Designing a minibinder against ribosomal protein uS9

The target is uS9, a protein of the small ribosomal subunit.

Target sequence: MATTYATGKRKTAIAKVWVKPGSGKISVNGVDLNTWLGGHEAIKLKVVQPLLVTKQETSMDIKATTLGGGYSAQAEALRHGISRALAAMDADFRALLKPKGLLTRDSRTVERKKYGRRKARRSPQFSKR

Starting binder sequence: DIEGIIAAINVVITTVRDLITDLEIARNGDGEEAAPYRELRDPEIARRFVSEHVSIAVEWALEDIEEALQ

Predicted complex (target, then binder):
């Protein structure tokens, strides 16, 4: 019954999550998840997606903090952190989460490995200083 | 059980190591990857950030230790 700790990242935001078996209580930055969400259904689904995939939405207690970015980026960071915590907790959860891409950062937003051709592109007119 | 106590303490240790890393990124990092940490350069924000995370980690570790002793 030990607490599992993980971090989640989206380049503009980070999240830190503590997860343990419990009754489904989720808090973010000291307020419960529904209050944190302010009624934004799309953002709620993003945050709880890892719990829905693993069917743990009523069996895990989560306490989390976020830093940086806006609500959308923070929600994606939370999703990533919750996914990593669940995957670390149980190999069956990892097997459910990995195919959905929930254990990696959102690759659509960042092409970090190919970003900017940077070595060769310093030249002429618009290297984007 | 003592293994449960050790596991609870290790979570706190991991939290603290992550906090150190976050502060180093805030101090030394540039660009987009450092952006989430930028506000931690303010000592008051950093103090509250550290205090909050240590408090959470210790609170939950003490609960885990109580369970391991029962």
């Amino acid at each position: 019954m030990a607490t599992t700790y993980a971090t989640g990242k989206r380049k503009t935001a980070i999240a830190k999550v503590w997860v343990k078996p419990g009754s489904g209580k989720i808090s973010v930055n000291g307020v419960d998840l529904n209050t944190w969400l302010g009624g934004h259904e799309a953002i709620k689904l993003k945050v709880v997606q890892p719990l829905l995939v693993t069917k743990q939405e009523t069996s895990m207690d989560i306490k989390a903090t976020t830093l940086g970015g806006g609500y959308s980026a923070q929600a994606e960071a939370l999703r990533h952190g919750i996914s990593r915590a669940l995957a670390a907790m149980d190999a069956d959860f990892r097997a459910l989460l990995k195919p959905k891409g929930l254990l990696t950062r959102d690759s659509r937003t960042v092409e970090r490995k190919k970003y900017g051709r940077r070595k060769a592109r310093r030249s002429p007119q618009f290297s984007k200083r | 059980d003592i293994e449960g106590i050790i596991a609870a303490i290790n979570v706190v240790i991991t939290t603290v190591r992550d906090l150190i890393t976050d502060l180093e990124i805030a101090r030394n990092g540039d660009g987009e990857e450092a952006a989430p940490y930028r506000e931690l350069r303010d000592p008051e924000i950093a103090r509250r950030f550290v205090s909050e995370h240590v408090s959470i980690a210790v609170e939950w570790a003490l609960e885990d230790i109580e369970e391991a002793l029962q």

The binder is a 70-residue helical protein lying across the target's strands. Its first helix meets target T3, Y5 and K16, and its second reaches target I14 and L67. Its third runs over target W18, K63 and T65, with acidic side chains pairing with target K20 and K63. All structures and binding effects here are computed, and only experiments could confirm them. Each mutation is made in the binder and judged against the running best, initially this starting design.

1. E52R is predicted to be neutral. The glutamate in helix 3 rests against target T65, and arginine keeps that contact while also reaching target N29. Binder T15 gains a hydrogen bond to target W18 as well. These additions bring no net benefit, and the starting design remains the running best.

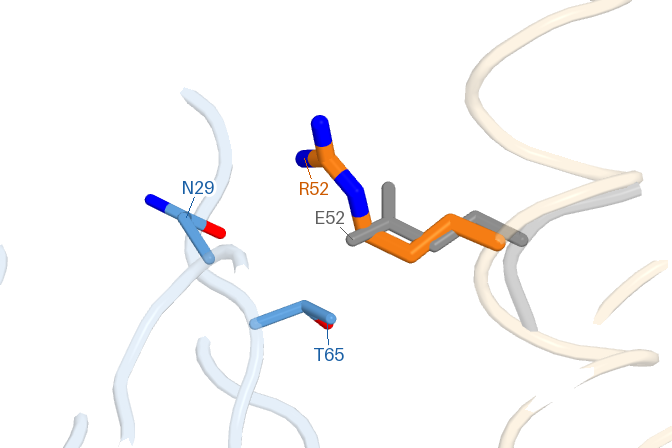
E52R beside target N29 and T65, with the old side chain gray, the new one orange and target residues blue. Each close-up shows one of several predicted models, with close polar atoms joined by dashes; some don't hold up in repeat predictions, and the text doesn't count them.

2. D18F is predicted to diminish binding. The aspartate in helix 1 lies against target Y5, hydrogen-bonds to it and forms a salt bridge with target K16. Phenylalanine still touches Y5 but can make neither polar interaction. That loss probably outweighs both the ring contact and a new hydrogen bond from binder T15 to target W18, so D18 stays.

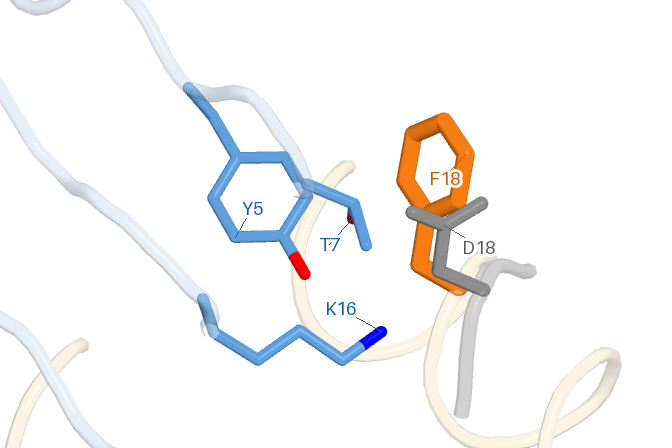
D18F with target Y5, T7 and K16.

3. I56L is inferior by the score and is set aside. Both side chains sit against target W18 and K63 from helix 3, so the contacts do not explain the difference. Isoleucine branches closer to the backbone than leucine does, and that shape may fit this surface better.

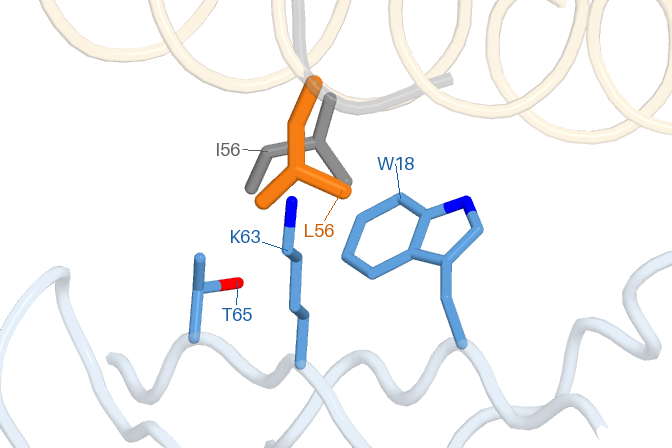
I56L with target W18, K63 and T65.

4. T15D is predicted to be strongly deleterious. The threonine in helix 1 only grazes target Y5 and W18, and with aspartate there the complex cannot be modelled reliably. A plausible cause is the cost of stripping water from a charged group beside two aromatic rings. The mutation is dropped.

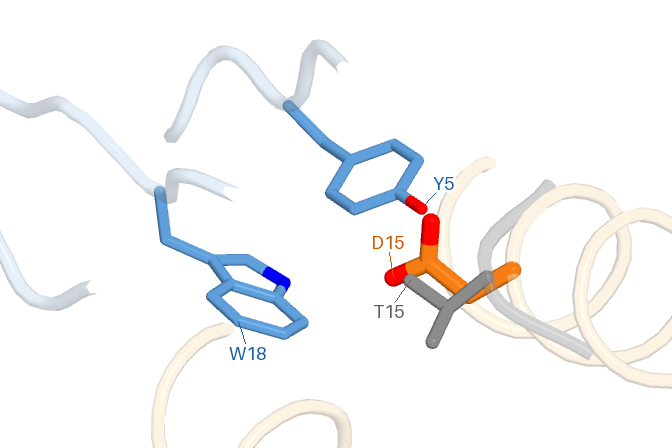
T15D laid onto the earlier design's pose, beside target Y5 and W18.

5. R27E leaves predicted binding about the same. Neither residue at this helix 1 position holds a lasting contact with the target, which is probably why even a charge reversal matters so little. R27 is retained.

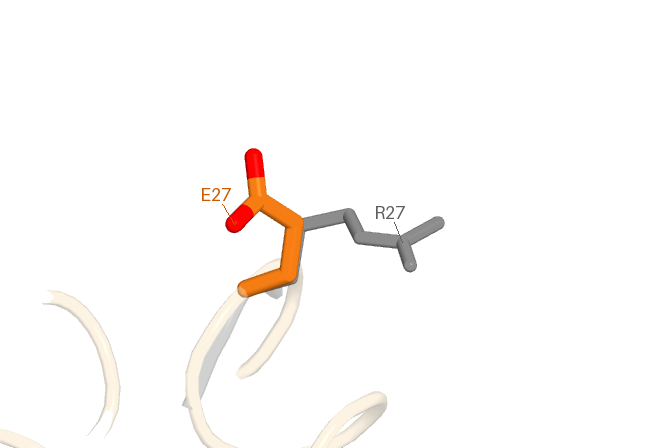
R27E, with no target residue near enough to be drawn.

6. T15V is predicted to boost binding. Valine has nearly the shape of threonine, with a methyl group in place of the hydroxyl, and it turns a glancing touch into real packing against target Y5 and W18. Elsewhere, binder V11 loosens from target T3, and binder E59 loses its salt bridge to target K63. Together with T15D, this suggests that the aromatic patch prefers a nonpolar partner. The T15V mutant becomes the running best.

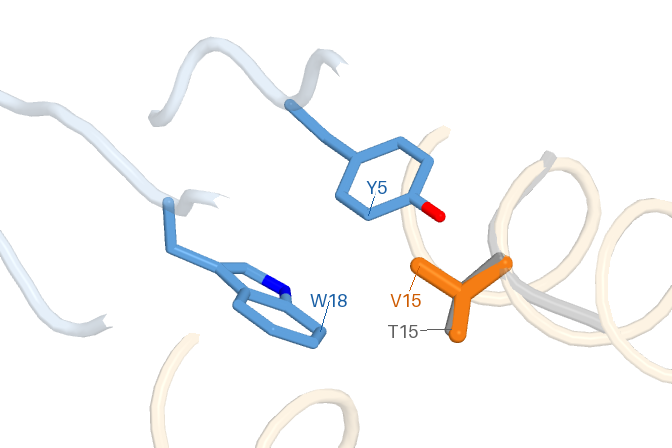
T15V with target Y5 and W18.

7. D64N is far inferior by the score. The aspartate in helix 3 touches target A2, hydrogen-bonds to target T3, including its backbone, and forms a salt bridge with target K20. Of these, asparagine keeps only a hydrogen bond to T3, although binder F49 gains contact with target K16. Since the two side chains are almost the same size, the charged carboxylate appears to hold this network together. D64 stays.

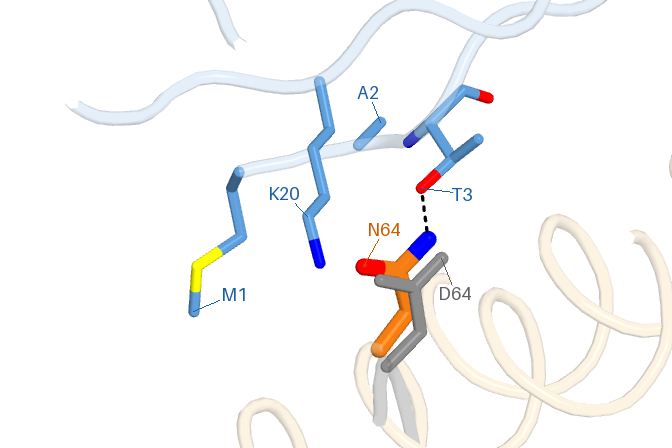
D64N with target M1, A2, T3 and K20.

8. V11L is predicted to be neutral. In the running best, this helix 1 valine merely brushes target T3 and Y5, while the longer leucine settles against both. Salt bridges also appear from binder D18 to target K16 and from binder E67 to target K20. A fuller set of contacts need not mean a better design, and the mutation is not kept.

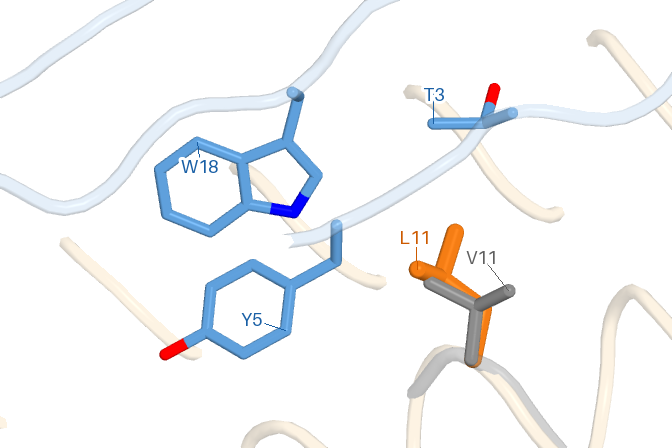
V11L with target T3, Y5 and W18.

9. E33D makes no appreciable difference to the score. Glutamate and aspartate at this helix 2 position both form a salt bridge with R105 in a target loop. The pairing seems to tolerate a shorter side chain, and the running best is unchanged.

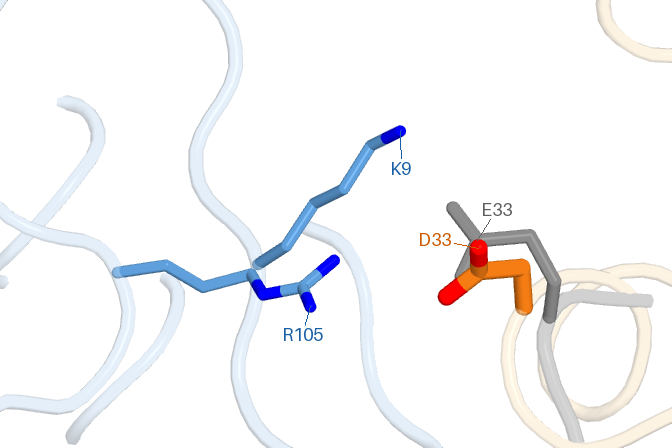
E33D with target K9 and R105.

10. E32D is predicted to have a neutral effect. The glutamate in helix 2 makes only slight contact with target K11, whereas aspartate lies against target R129 and forms a salt bridge with it. An ion pair with the target's last residue may be too exposed or mobile to add much. E32 is retained.

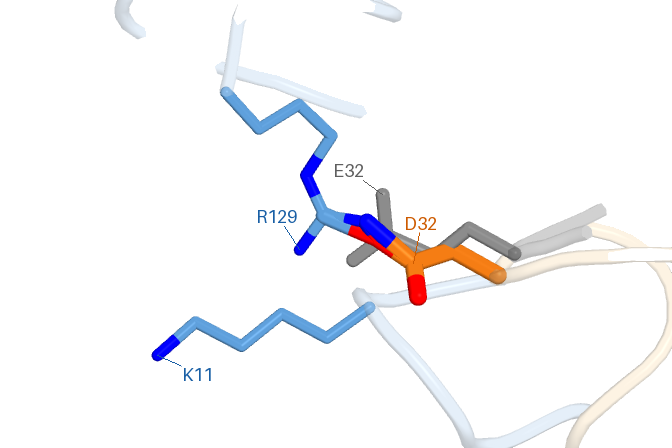
E32D with target K11 and R129.

11. E32W scores about level with the running best and is not adopted. The faint contact with target K11 disappears, and tryptophan finds no stable partner. A large hydrophobic ring presumably offers little where there is no surface for it to cover.

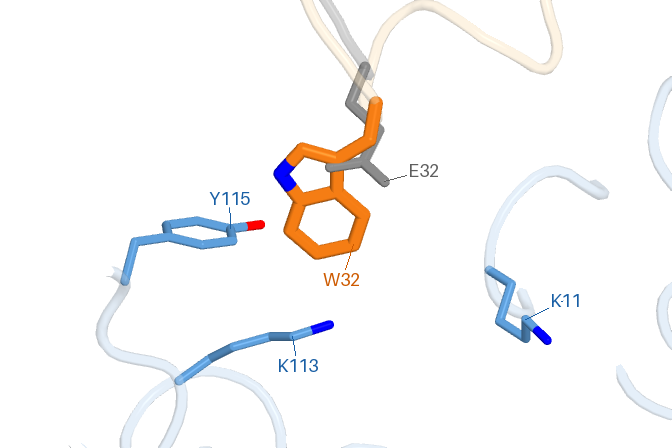
E32W with target K11, K113 and Y115.

12. W60V is predicted to be neutral. The tryptophan in helix 3 spreads across target T3, W18, V19, K20, D61, I62 and K63, while valine reaches only T3 and W18. Binder H53 also loses contact with target W18, and binder I56 with target K63. Meanwhile, binder E59 and E63 form salt bridges with target K63, and binder E67 with target K20. These may offset the lost packing, so a broad footprint does not prove that a residue is essential. With no net gain, W60 stays.

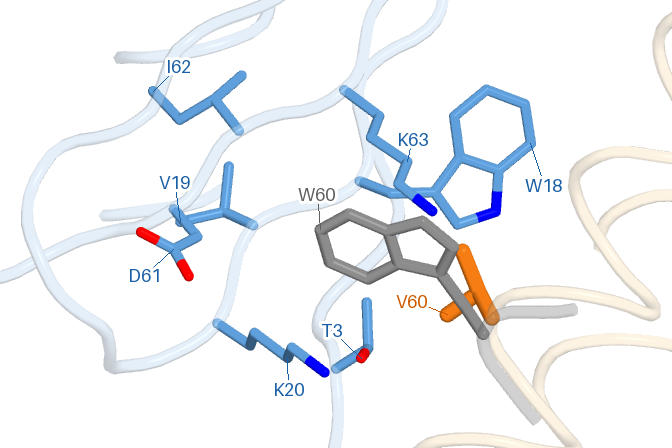
W60V with target T3, W18, V19, K20, D61, I62 and K63.

13. D64R is predicted to diminish binding sharply and is discarded. The aspartate's network with target A2, T3 and K20 gives way to a complex with no dependable predicted arrangement. Arginine would put a long, positive side chain near K20, which fits the inference from D64N that this site needs a carboxylate.

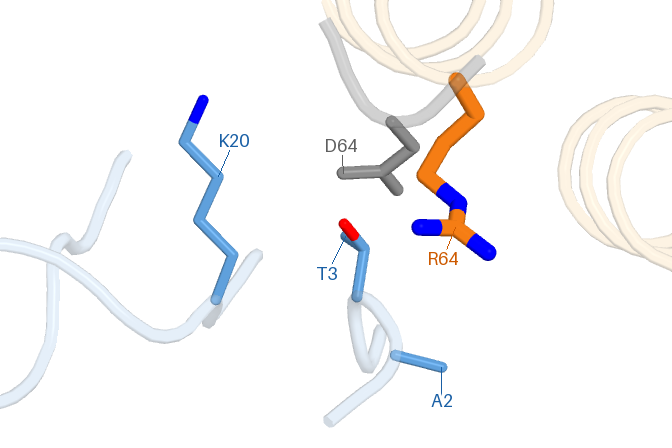
D64R with target A2, T3 and K20.

14. E39D is neither superior nor inferior by the score. The glutamate in helix 2 leans on target L67, and the shorter aspartate makes no consistent target contact. That packing appears to contribute little, and the running best keeps E39.

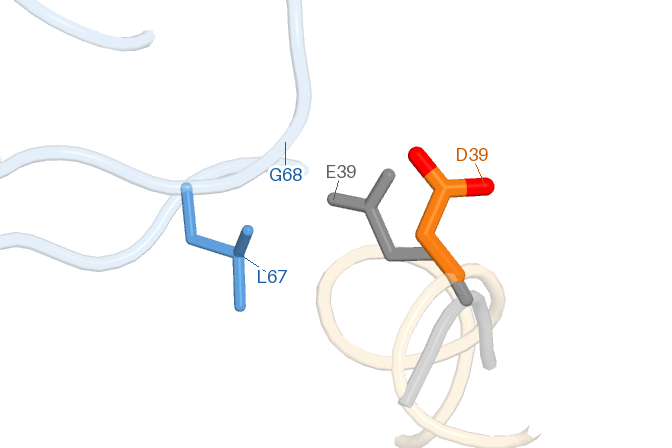
E39D with target L67 and G68.

15. E32K produces essentially no change in predicted binding. Lysine trades the marginal contact with target K11 for a salt bridge with target E111. Acidic, aromatic and basic replacements all fare alike here, suggesting that position 32 is peripheral. The mutation is not carried forward.

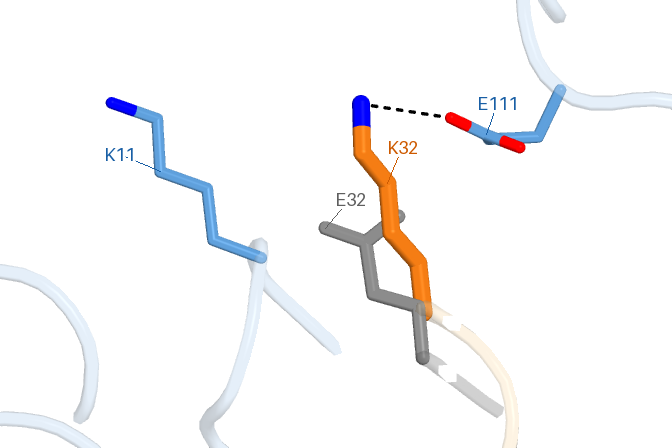
E32K with target K11 and E111.

16. H53S is predicted to be beneficial. The histidine in helix 3 touches target K16, W18 and T65 and hydrogen-bonds to T65. Serine preserves that hydrogen bond and the W18 contact with much less bulk. Binder L19 and F49 now rest against target K16, and binder E39 hydrogen-bonds to the backbone of target G68. Removing the ring may let the surrounding residues fit more closely. This mutant, carrying T15V/H53S, becomes the running best.

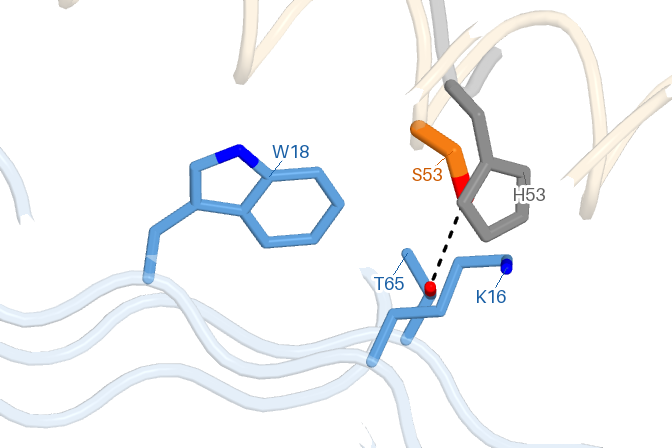
H53S with target K16, W18 and T65.

17. D64E is inferior by the score. Glutamate keeps the charge, the contact with target A2 and the hydrogen bonds to target T3, and it adds packing against T3. However, the salt bridge to target K20 is lost. The extra methylene probably misplaces the carboxylate, so length seems to matter along with charge. D64 is retained.

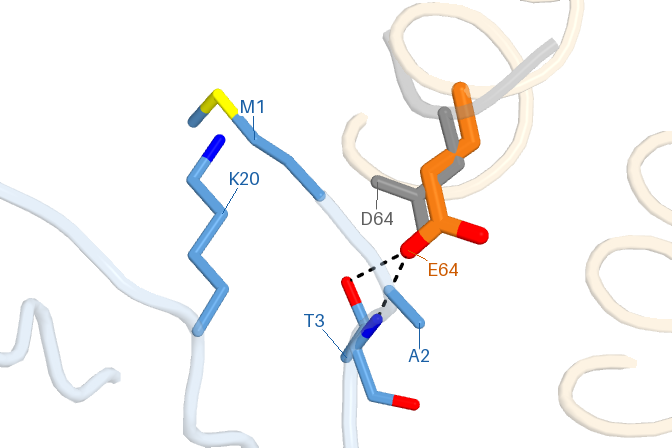
D64E with target M1, A2, T3 and K20.

18. V11Y is predicted to be highly deleterious and is not kept. Valine only skims target T3 and Y5, whereas tyrosine presses against T3 and W18. These contacts alone do not account for the drop. Since leucine is tolerated, the larger, rigid ring may crowd the area around target W18, where binder V15 and W60 already sit.

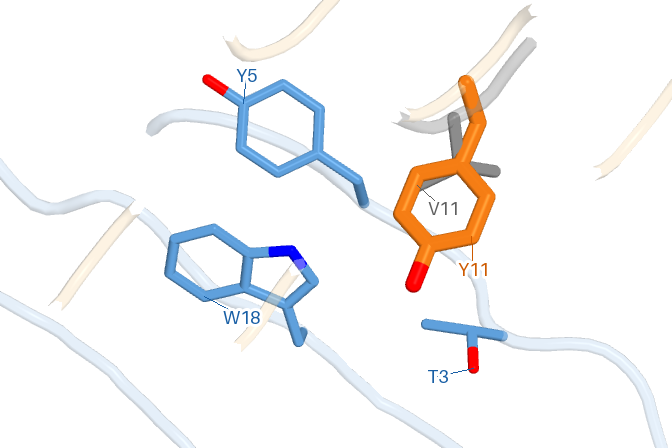
V11Y with target T3, Y5 and W18.

The best design overall is T15V/H53S, which is far superior to the starting design by the score and has a confidently predicted interface.

Final binder sequence: DIEGIIAAINVVITVVRDLITDLEIARNGDGEEAAPYRELRDPEIARRFVSESVSIAVEWALEDIEEALQ

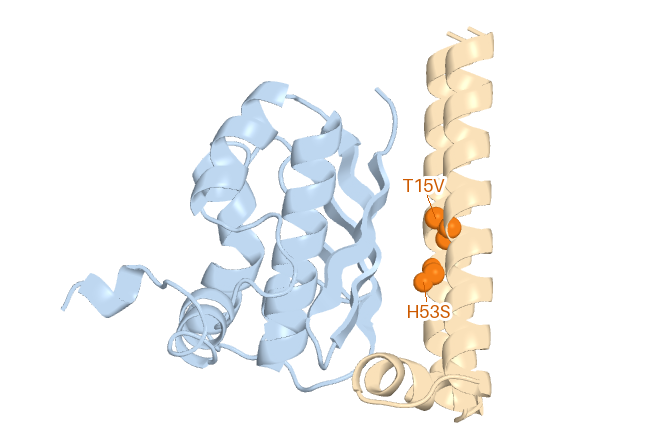
The final complex, with the target pale blue, the binder pale orange and the side chains that differ from the start shown as orange spheres.

The predictions favor a binder that fits closely over target Y5 and W18 and meets the nearby polar groups precisely. That means a compact nonpolar valine at binder position 15, isoleucine over leucine at 56, and a small serine at 53 that hydrogen-bonds to target T65. Aspartate is preferred at 18, where it hydrogen-bonds to target Y5, and especially at 64, where it links target T3 and K20. Binder P36, Y37, L40 and F49 cover the region of target I14 and L67, and binder D22 pairs with target K16, though these positions are untested.

The predictions disfavor a negative charge at binder position 15, a bulky aromatic at 11, phenylalanine at 18, and changes of charge or length at 64. The substitutions tried at 27, 32, 33, 39, 52 and 60 make little difference, even when they create salt bridges. Against this target, the predicted gains come from smaller or less polar side chains that suit the surface around W18.